# Substitutions in a minibinder against a Pyrobaculum DUF6884 protein

A tyrosine on a strand, next to an arginine, marks this site on a DUF6884 domain-containing protein from Pyrobaculum. Nearby loops and helices mix charged and hydrophobic side chains.

Target sequence, possibly one domain of the protein: MYSVVTNCTAEKLGVAAPARELYRGPSVRRIAKVVDEARAAGIPAALYIISARYGLVREDEVLEPYDETLSGRSPEEIKSWARAVGLLDAVDKLAERSTVVVVASKPYYTAVEEVVCRRGLYVLAPYRACGRWIKTGNFNKHIALRSLLMSLSDGGSPPSHEESRNLRRRRV

Starting binder, 64 residues: MTEAERLRELGIREYIAELRAFNAEAAERGSSKEERAAFIAELKERVGAKYGLDPDFFDNLARQ

Modelled complex:
Amino acid sequence: MYSVVTNCTAEKLGVAAPARELYRGPSVRRIAKVVDEARAAGIPAALYIISARYGLVREDEVLEPYDETLSGRSPEEIKSWARAVGLLDAVDKLAERSTVVVVASKPYYTAVEEVVCRRGLYVLAPYRACGRWIKTGNFNKHIALRSLLMSLSDGGSPPSHEESRNLRRRRV
Amino acid sequence: MTEAERLRELGIREYIAELRAFNAEAAERGSSKEERAAFIAELKERVGAKYGLDPDFFDNLARQ
């Protein structure tokens, strides 16, 4: 079982909707499409979204739109918020029952950094991260995610640093 | 952790938990925008009173 954790977007529908539909930014939609492809290929994968208001939400959870963001907040504010809304506890529980892959922008990675470091979670990012970090570009995280999920589901070892570099070079 | 910090954390968690439960129920029922706003206002007052927090505290949790 794979839990893909990404972040909310500022662009949202103006009405309550399932989280997967509420967030309209291309980053969420690209990641969601990869999760769909994985499930269609028989890979047991689920999408979760870090919401700046609600904490960790399932893709099918109905949410009210909101104007809050972690962008522009200090790391201290982000980490304090993450504890208070139970985000760290929720990701920790995901990691007990699944392989967690974090694909998030820097502020939202900061929100979960403690549990990423402690549990050794996968992170696909262009910035340096804790855990099992796979360096990506800014525009190819979804391609790297597809390759990682296919590799892990085939019973193979996690990608090495060299394999991570090759994944980046195989951009579509 | 201070008692004040503990009460704020408990208040945030209860507010968010109740809000998420309401979102699910309201979607099932097709609640109006006005009904949702009224519930949220009441929730802020009730949870705020329970934990000694001003209702406005819940308006931007990322800064608390």

All structures and binding effects here are computed, not measured. Each trial alters the template, the best binder so far, and its substitutions carry forward only where stated.

## Trial 1: Ile40 to Arg

Ile40, on the binder's second helix, has no steady target contact. With Ile40 to Arg, predicted binding improves. Arg40 forms a salt bridge with target Glu64, though simply replacing a hydrophobic side chain near that charge may also help. Arg40 joins the template.

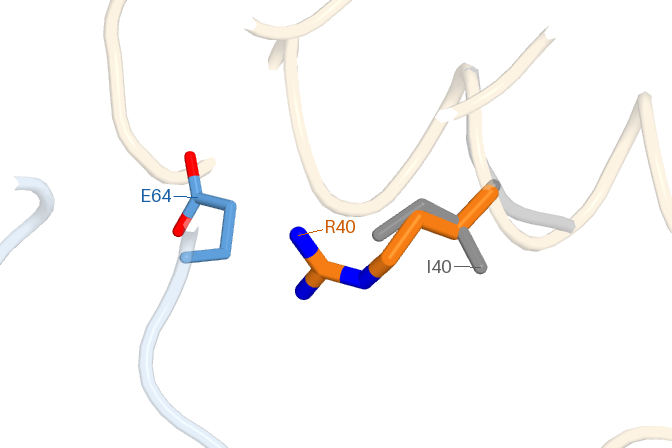
Ile40 to Arg, with the old side chain gray, the new one orange and target Glu64 blue. In every panel, a dashed line is a polar contact in that particular model; the description keeps to bonds found in a majority of the models.

## Trial 2: Leu19 to Lys and Arg20 to Glu

Both first-helix residues rest against target Tyr54. Arg20 also hydrogen-bonds to the target backbone at Tyr54 and Leu56 and pairs with Glu61, close to the like-charged Arg58. With both substitutions, computed affinity falls sharply. No reliable binding pose emerges. Glutamate probably repels target Glu61, but the lysine may share the blame.

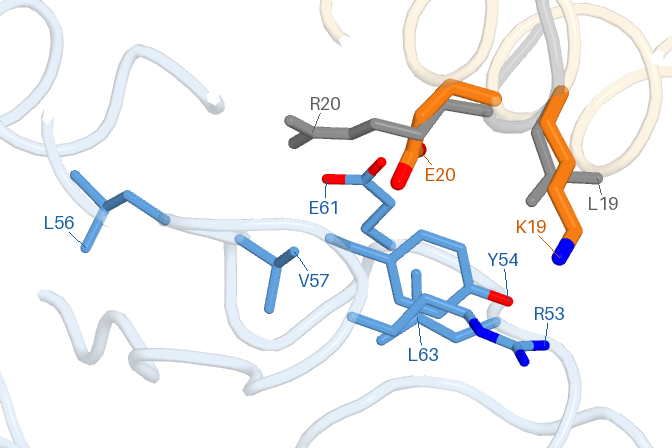
Leu19 to Lys and Arg20 to Glu, laid onto the template's pose near target Tyr54, Leu56 and Glu61.

## Trial 3: Tyr15 to His and Ala62 to Leu

Tyr15, on the first helix, makes no lasting contact, while Ala62, in the binder's tail, grazes the patch around target Leu70 and Trp81. The changes seem to help predicted binding. Leu62 nestles against both residues and makes a backbone hydrogen bond with target Arg73, although binder Leu61 loses one with target Glu68. Fuller hydrophobic packing is plausible, but His15 may contribute too. Both carry forward.

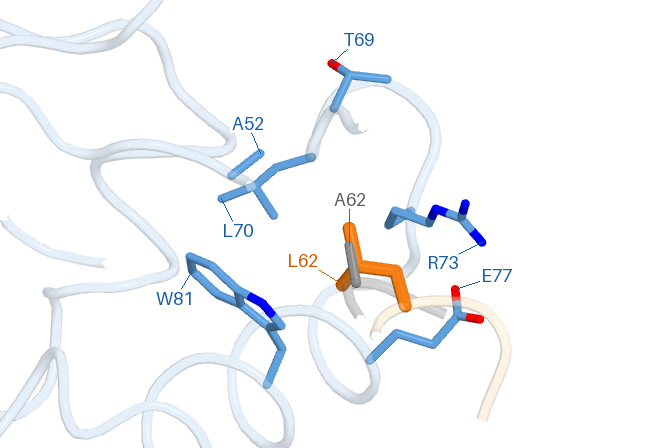
Ala62 to Leu among target Leu70, Arg73 and Trp81.

## Trial 4: Arg20 to Gly and Asn60 to Met

Arg20 engages target Tyr54, Leu56 and Glu61, while Asn60, in the tail, brushes target Glu68 and Arg73. With this pair, modelled binding weakens greatly, leaving no dependable pose. Glycine removes the arginine's bonding groups and may loosen the helix, though methionine's effect cannot be separated.

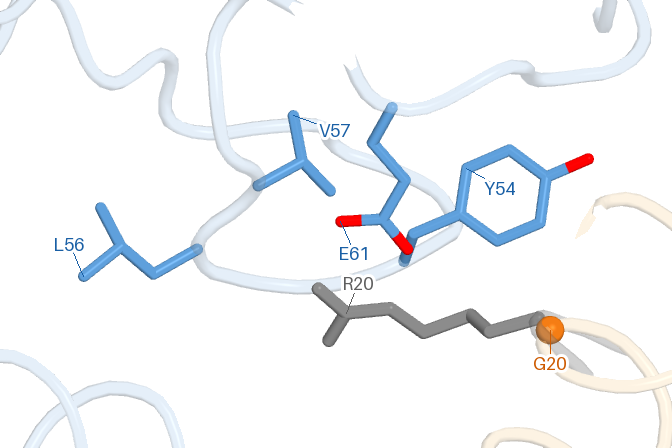
Arg20 to Gly, laid onto the template's pose near target Tyr54, Leu56 and Glu61.

## Trial 5: Arg13 to Tyr and Ala27 to Val

On the first helix, Arg13 hydrogen-bonds to the backbone of target Arg83 and Ala84 and forms a salt bridge with Asp89. Ala27 meets target Val62. With both replaced, expected affinity falls. Tyr13 lies against target Val85 and Gly86, Val27 still meets Val62, and binder Ile16 shifts from target Val85 to Arg53. The lost polar bonds are the likeliest cause.

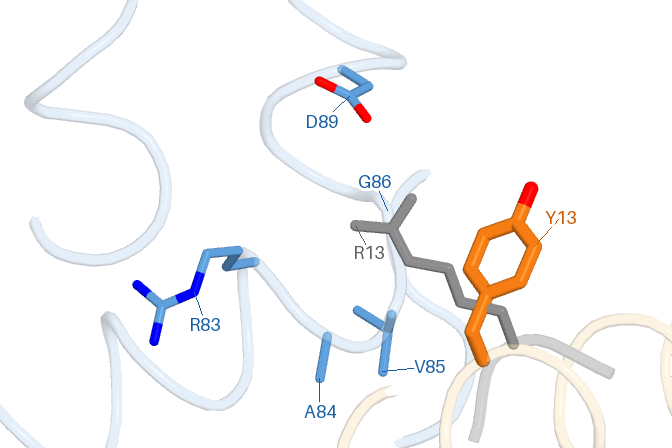
Arg13 to Tyr beside target Ala84, Val85, Gly86 and Asp89.

## Trial 6: Leu61 to Phe

Leu61, in the tail, only skims target Arg53, Glu68, Trp81 and Val85. The change to Phe seems to hurt predicted binding. The ring gains packing against Trp81, so the contacts do not explain the decline.

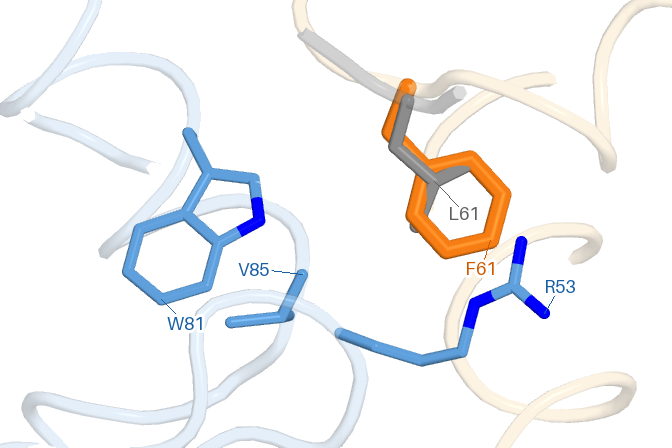
Leu61 to Phe near target Arg53, Trp81 and Val85.

## Trial 7: Arg13 to Ala

Arg13 links the first helix to target Arg83, Ala84 and Asp89. With Arg13 to Ala, computed binding weakens severely. Alanine scarcely reaches Ala84, and this lone substitution suggests that the arginine's hydrogen bonds and charge pairing matter greatly.

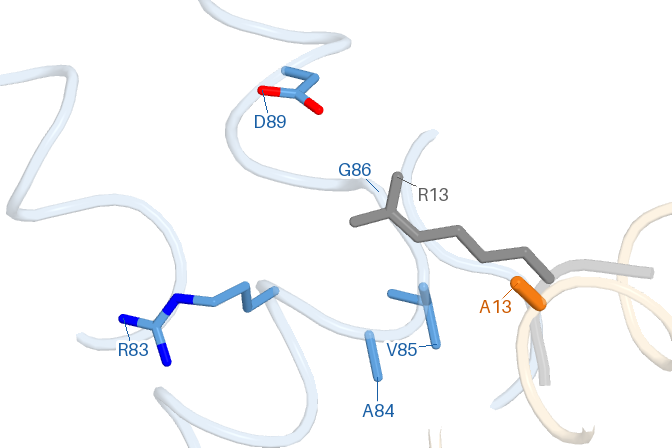
Arg13 to Ala beside target Arg83, Ala84 and Asp89.

## Trial 8: Glu9 to Leu and Arg36 to Ala

Glu9, on the first helix, leans on target Ala84, and Arg36, on the second, pairs with target Glu64. With these substitutions, predicted affinity falls. Leu9 keeps its contact while Ala36 loses the salt bridge, which points to position 36 without isolating it.

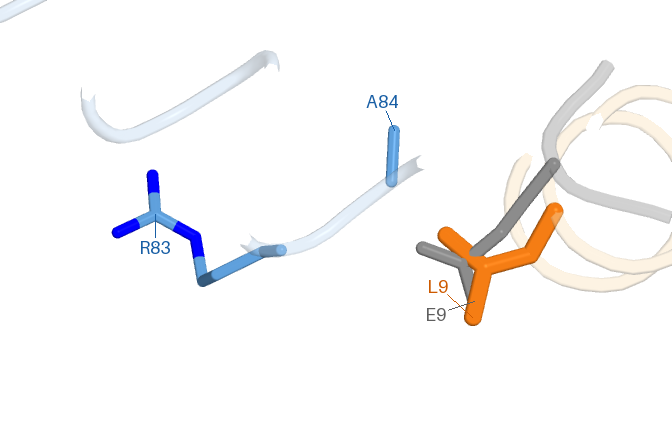
Glu9 to Leu near target Arg83 and Ala84.

## Trial 9: Ile12 to Phe and Asn23 to Phe

Along the first helix, Ile12 sits against target Ala84 and Val85, and Asn23 lightly touches target Tyr54 and Val62 through Glu64. The changes seem to hurt modelled binding badly. Phe12 keeps its partners and Phe23 presses on Tyr54 and Glu64, but binder Ile16 and Leu19 lose their packing on Val85 and Tyr54, respectively. The bulky rings may unseat the helix.

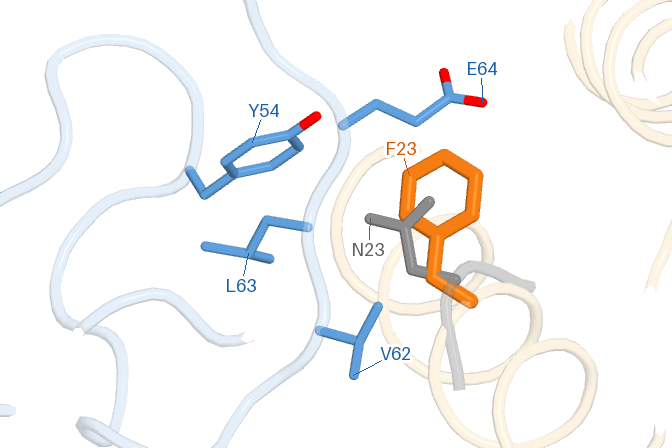
Asn23 to Phe among target Tyr54, Val62, Leu63 and Glu64.

## Trial 10: Arg20 to Lys and Phe58 to Gln

Arg20 bonds to target Tyr54, Leu56 and Glu61, while Phe58, on the third helix, grazes target Arg53. With both changed, predicted binding weakens drastically. Lys20 keeps the backbone hydrogen bonds but meets Glu61 without a salt bridge, and Gln58 still grazes Arg53. Lysine may be unable to span the partners that arginine's forked tip reaches, or losing Phe58 may disturb the binder's fold.

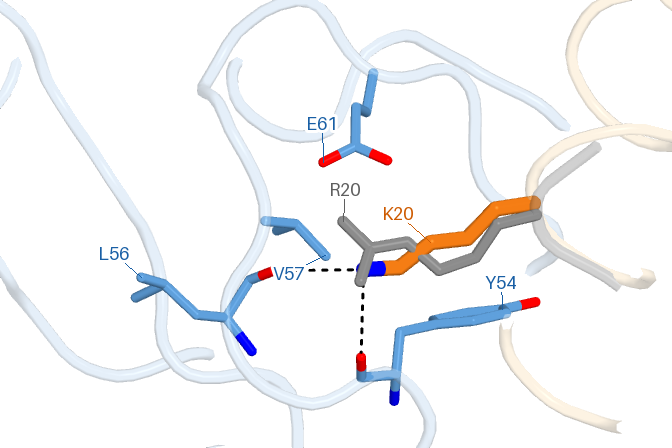
Arg20 to Lys beside target Tyr54, Leu56 and Glu61.

## Trial 11: Arg40 to Gln

Arg40 pairs with target Glu64. With Arg40 to Gln, computed affinity stays about where it was. Glutamine hardly touches Glu64, so this salt bridge looks dispensable, and the gain in trial 1 may owe more to swapping isoleucine for something polar. The template keeps Arg40.

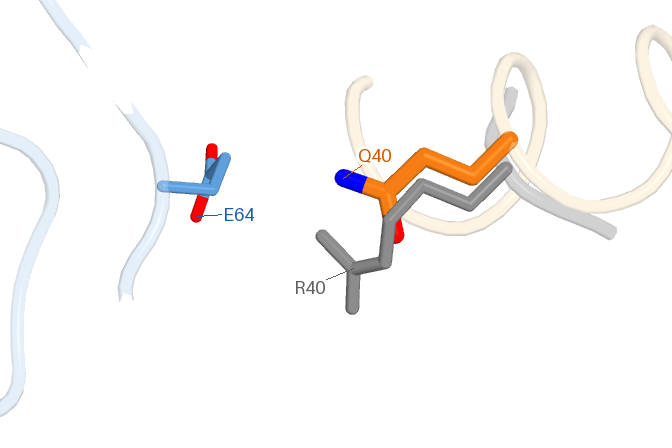
Arg40 to Gln near target Glu64.

## Trial 12: Arg13 to Tyr

Arg13, partner of target Arg83, Ala84 and Asp89, now becomes tyrosine with Ala27 untouched. The change seems to hurt predicted binding greatly. Tyr13 again trades polar bonds for contact with target Val85 and Gly86. Binder Ile16 loses Val85, while binder Leu61 regains its backbone bond to target Glu68. Packing apparently cannot replace the arginine's bonds, and Val27 may have softened the loss in trial 5.

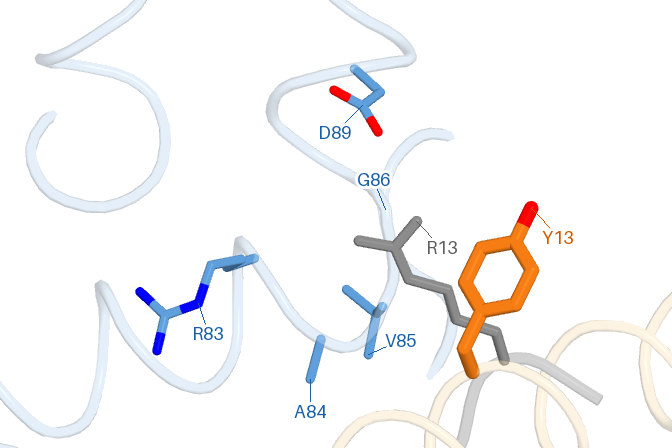
Arg13 to Tyr near target Arg83, Val85, Gly86 and Asp89.

## Trial 13: Asn23 to Ile and Ala27 to Tyr

Asn23 skims target Tyr54 and the loop carrying Val62, on which binder Ala27 rests. With these substitutions, modelled binding weakens sharply, and the binder cannot be placed reliably. Tyrosine may be too large for alanine's space, although Ile23 could also be responsible.

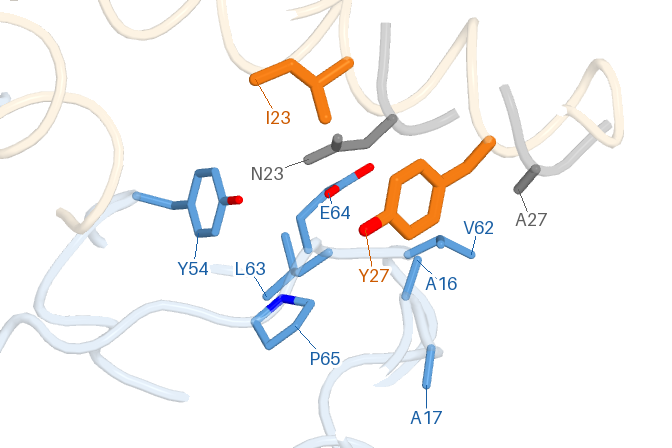
Asn23 to Ile and Ala27 to Tyr, laid onto the template's pose near target Ala16, Tyr54, Val62 and Glu64.

## Trial 14: Phe58 to Pro

Phe58 makes only glancing contact with target Arg53. With Phe58 to Pro, expected affinity falls. Proline has no steady target contact and, lacking a backbone amide hydrogen, may distort the third helix.

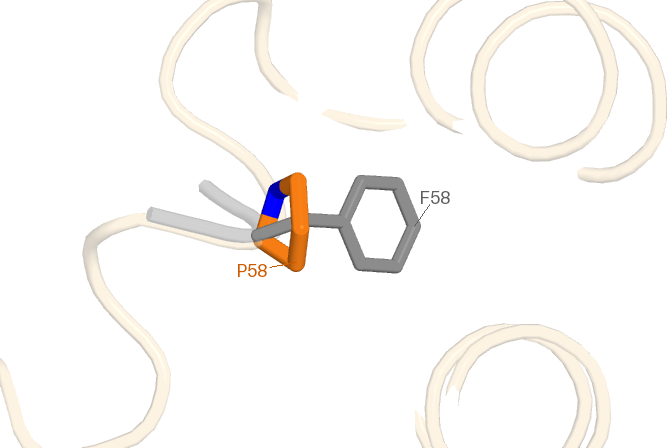
Phe58 to Pro, with no target residue close enough to draw.

## Trial 15: Asn23 to His and Ala49 to Arg

Asn23 lies loosely by target Tyr54 and the Glu64 loop, while Ala49, on the second helix, has no regular target partner. The changes seem to help predicted binding. His23 settles against target Tyr54, Leu63 and Glu64, and binder Phe58 gains a backbone hydrogen bond to target Arg53. A compact polar ring may suit this partly charged surface, although Arg49, still without a partner, could act indirectly. Both enter the template.

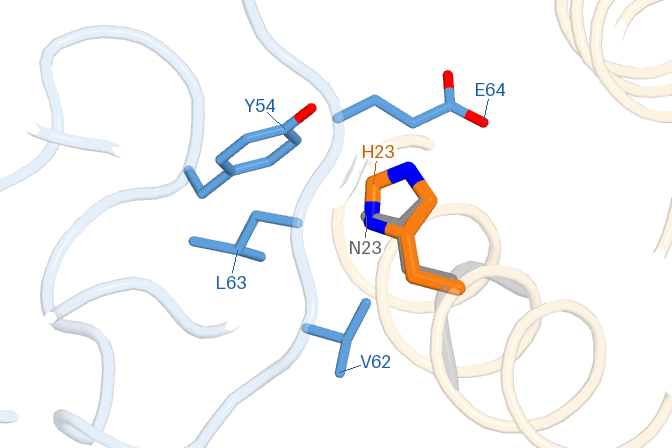
Asn23 to His among target Tyr54, Val62, Leu63 and Glu64.

## Trial 16: Ile12 to Gln and His23 to Ile

Ile12 covers target Ala84 and Val85, and His23 meets target Tyr54, Leu63 and Glu64. With both replaced, computed binding weakens severely. Gln12 loses Val85, Ile23 adds target Val62, and binder Phe58 and Asp59 lose their backbone bonds to target Arg53. These losses probably outweigh the added contact, and either substitution could be responsible.

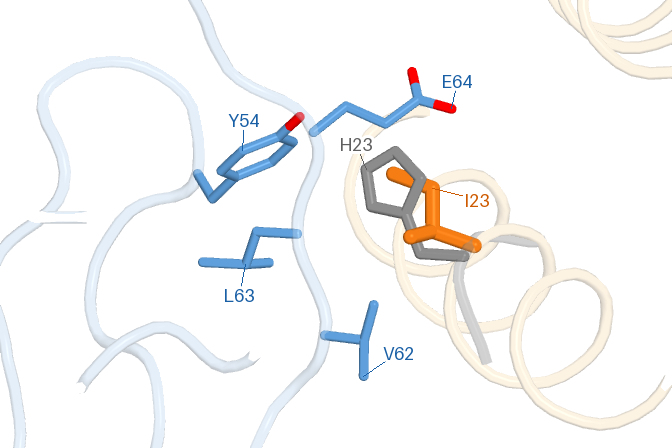
His23 to Ile among target Tyr54, Val62, Leu63 and Glu64.

## Trial 17: Asp59 to Asn

Asp59, on the third helix, makes a backbone hydrogen bond with target Arg53. With Asp59 to Asn, predicted affinity stays roughly level. That bond and the one from binder Phe58 disappear, while binder Leu62 gains packing against target Glu68, perhaps in compensation. The template keeps Asp59.

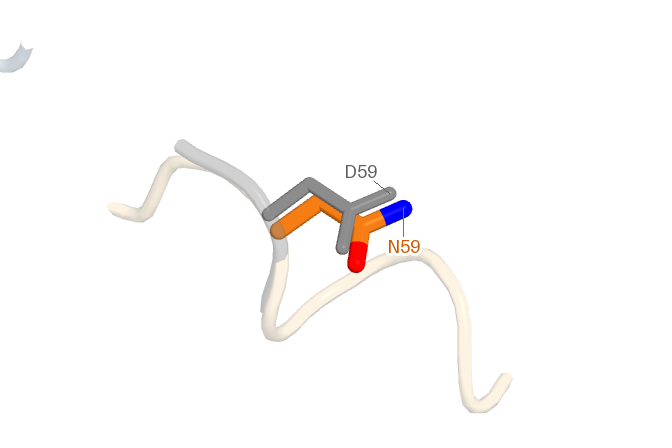
Asp59 to Asn, with no target residue near enough to show.

## The final design and what the target wants

The best design, from trial 15, combines Tyr15 to His, Asn23 to His, Ile40 to Arg, Ala49 to Arg and Ala62 to Leu. It is predicted to bind far better than the start, with a confidently modelled interface.

Final sequence: MTEAERLRELGIREHIAELRAFHAEAAERGSSKEERAAFRAELKERVGRKYGLDPDFFDNLLRQ

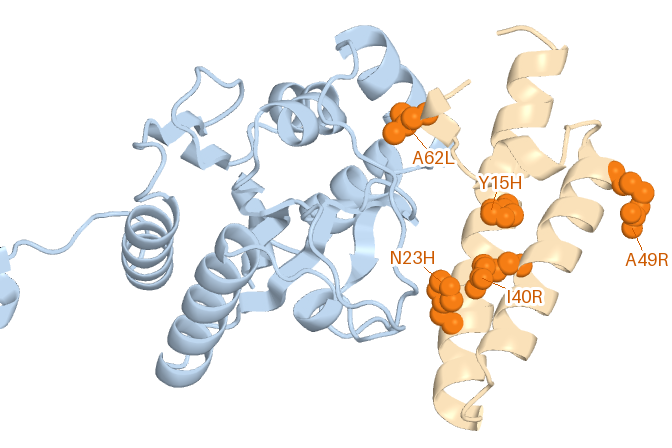
The final complex, with the target pale blue, the binder pale orange and side chains that differ from the start as orange spheres.

The predictions favor arginines at binder positions 13 and 20, each joining target backbone to an acidic side chain, Asp89 and Glu61 respectively. The evidence is cleanest for Arg13, which is tested alone. Between them, the preferred designs keep aliphatic Ile12 and Ile16 against target Ala84, Val85 and Tyr54.

Near target Glu64, the predictions favor binder His23, Arg36 and a polar residue at 40. They also favor binder Leu62 against target Leu70 and Trp81, though support for positions 12, 23, 36 and 62 comes only from paired substitutions. They argue against replacing Arg13 or Arg20, against proline at 58 or phenylalanine at 61 and, less certainly, against large aromatic rings at 12, 23 and 27.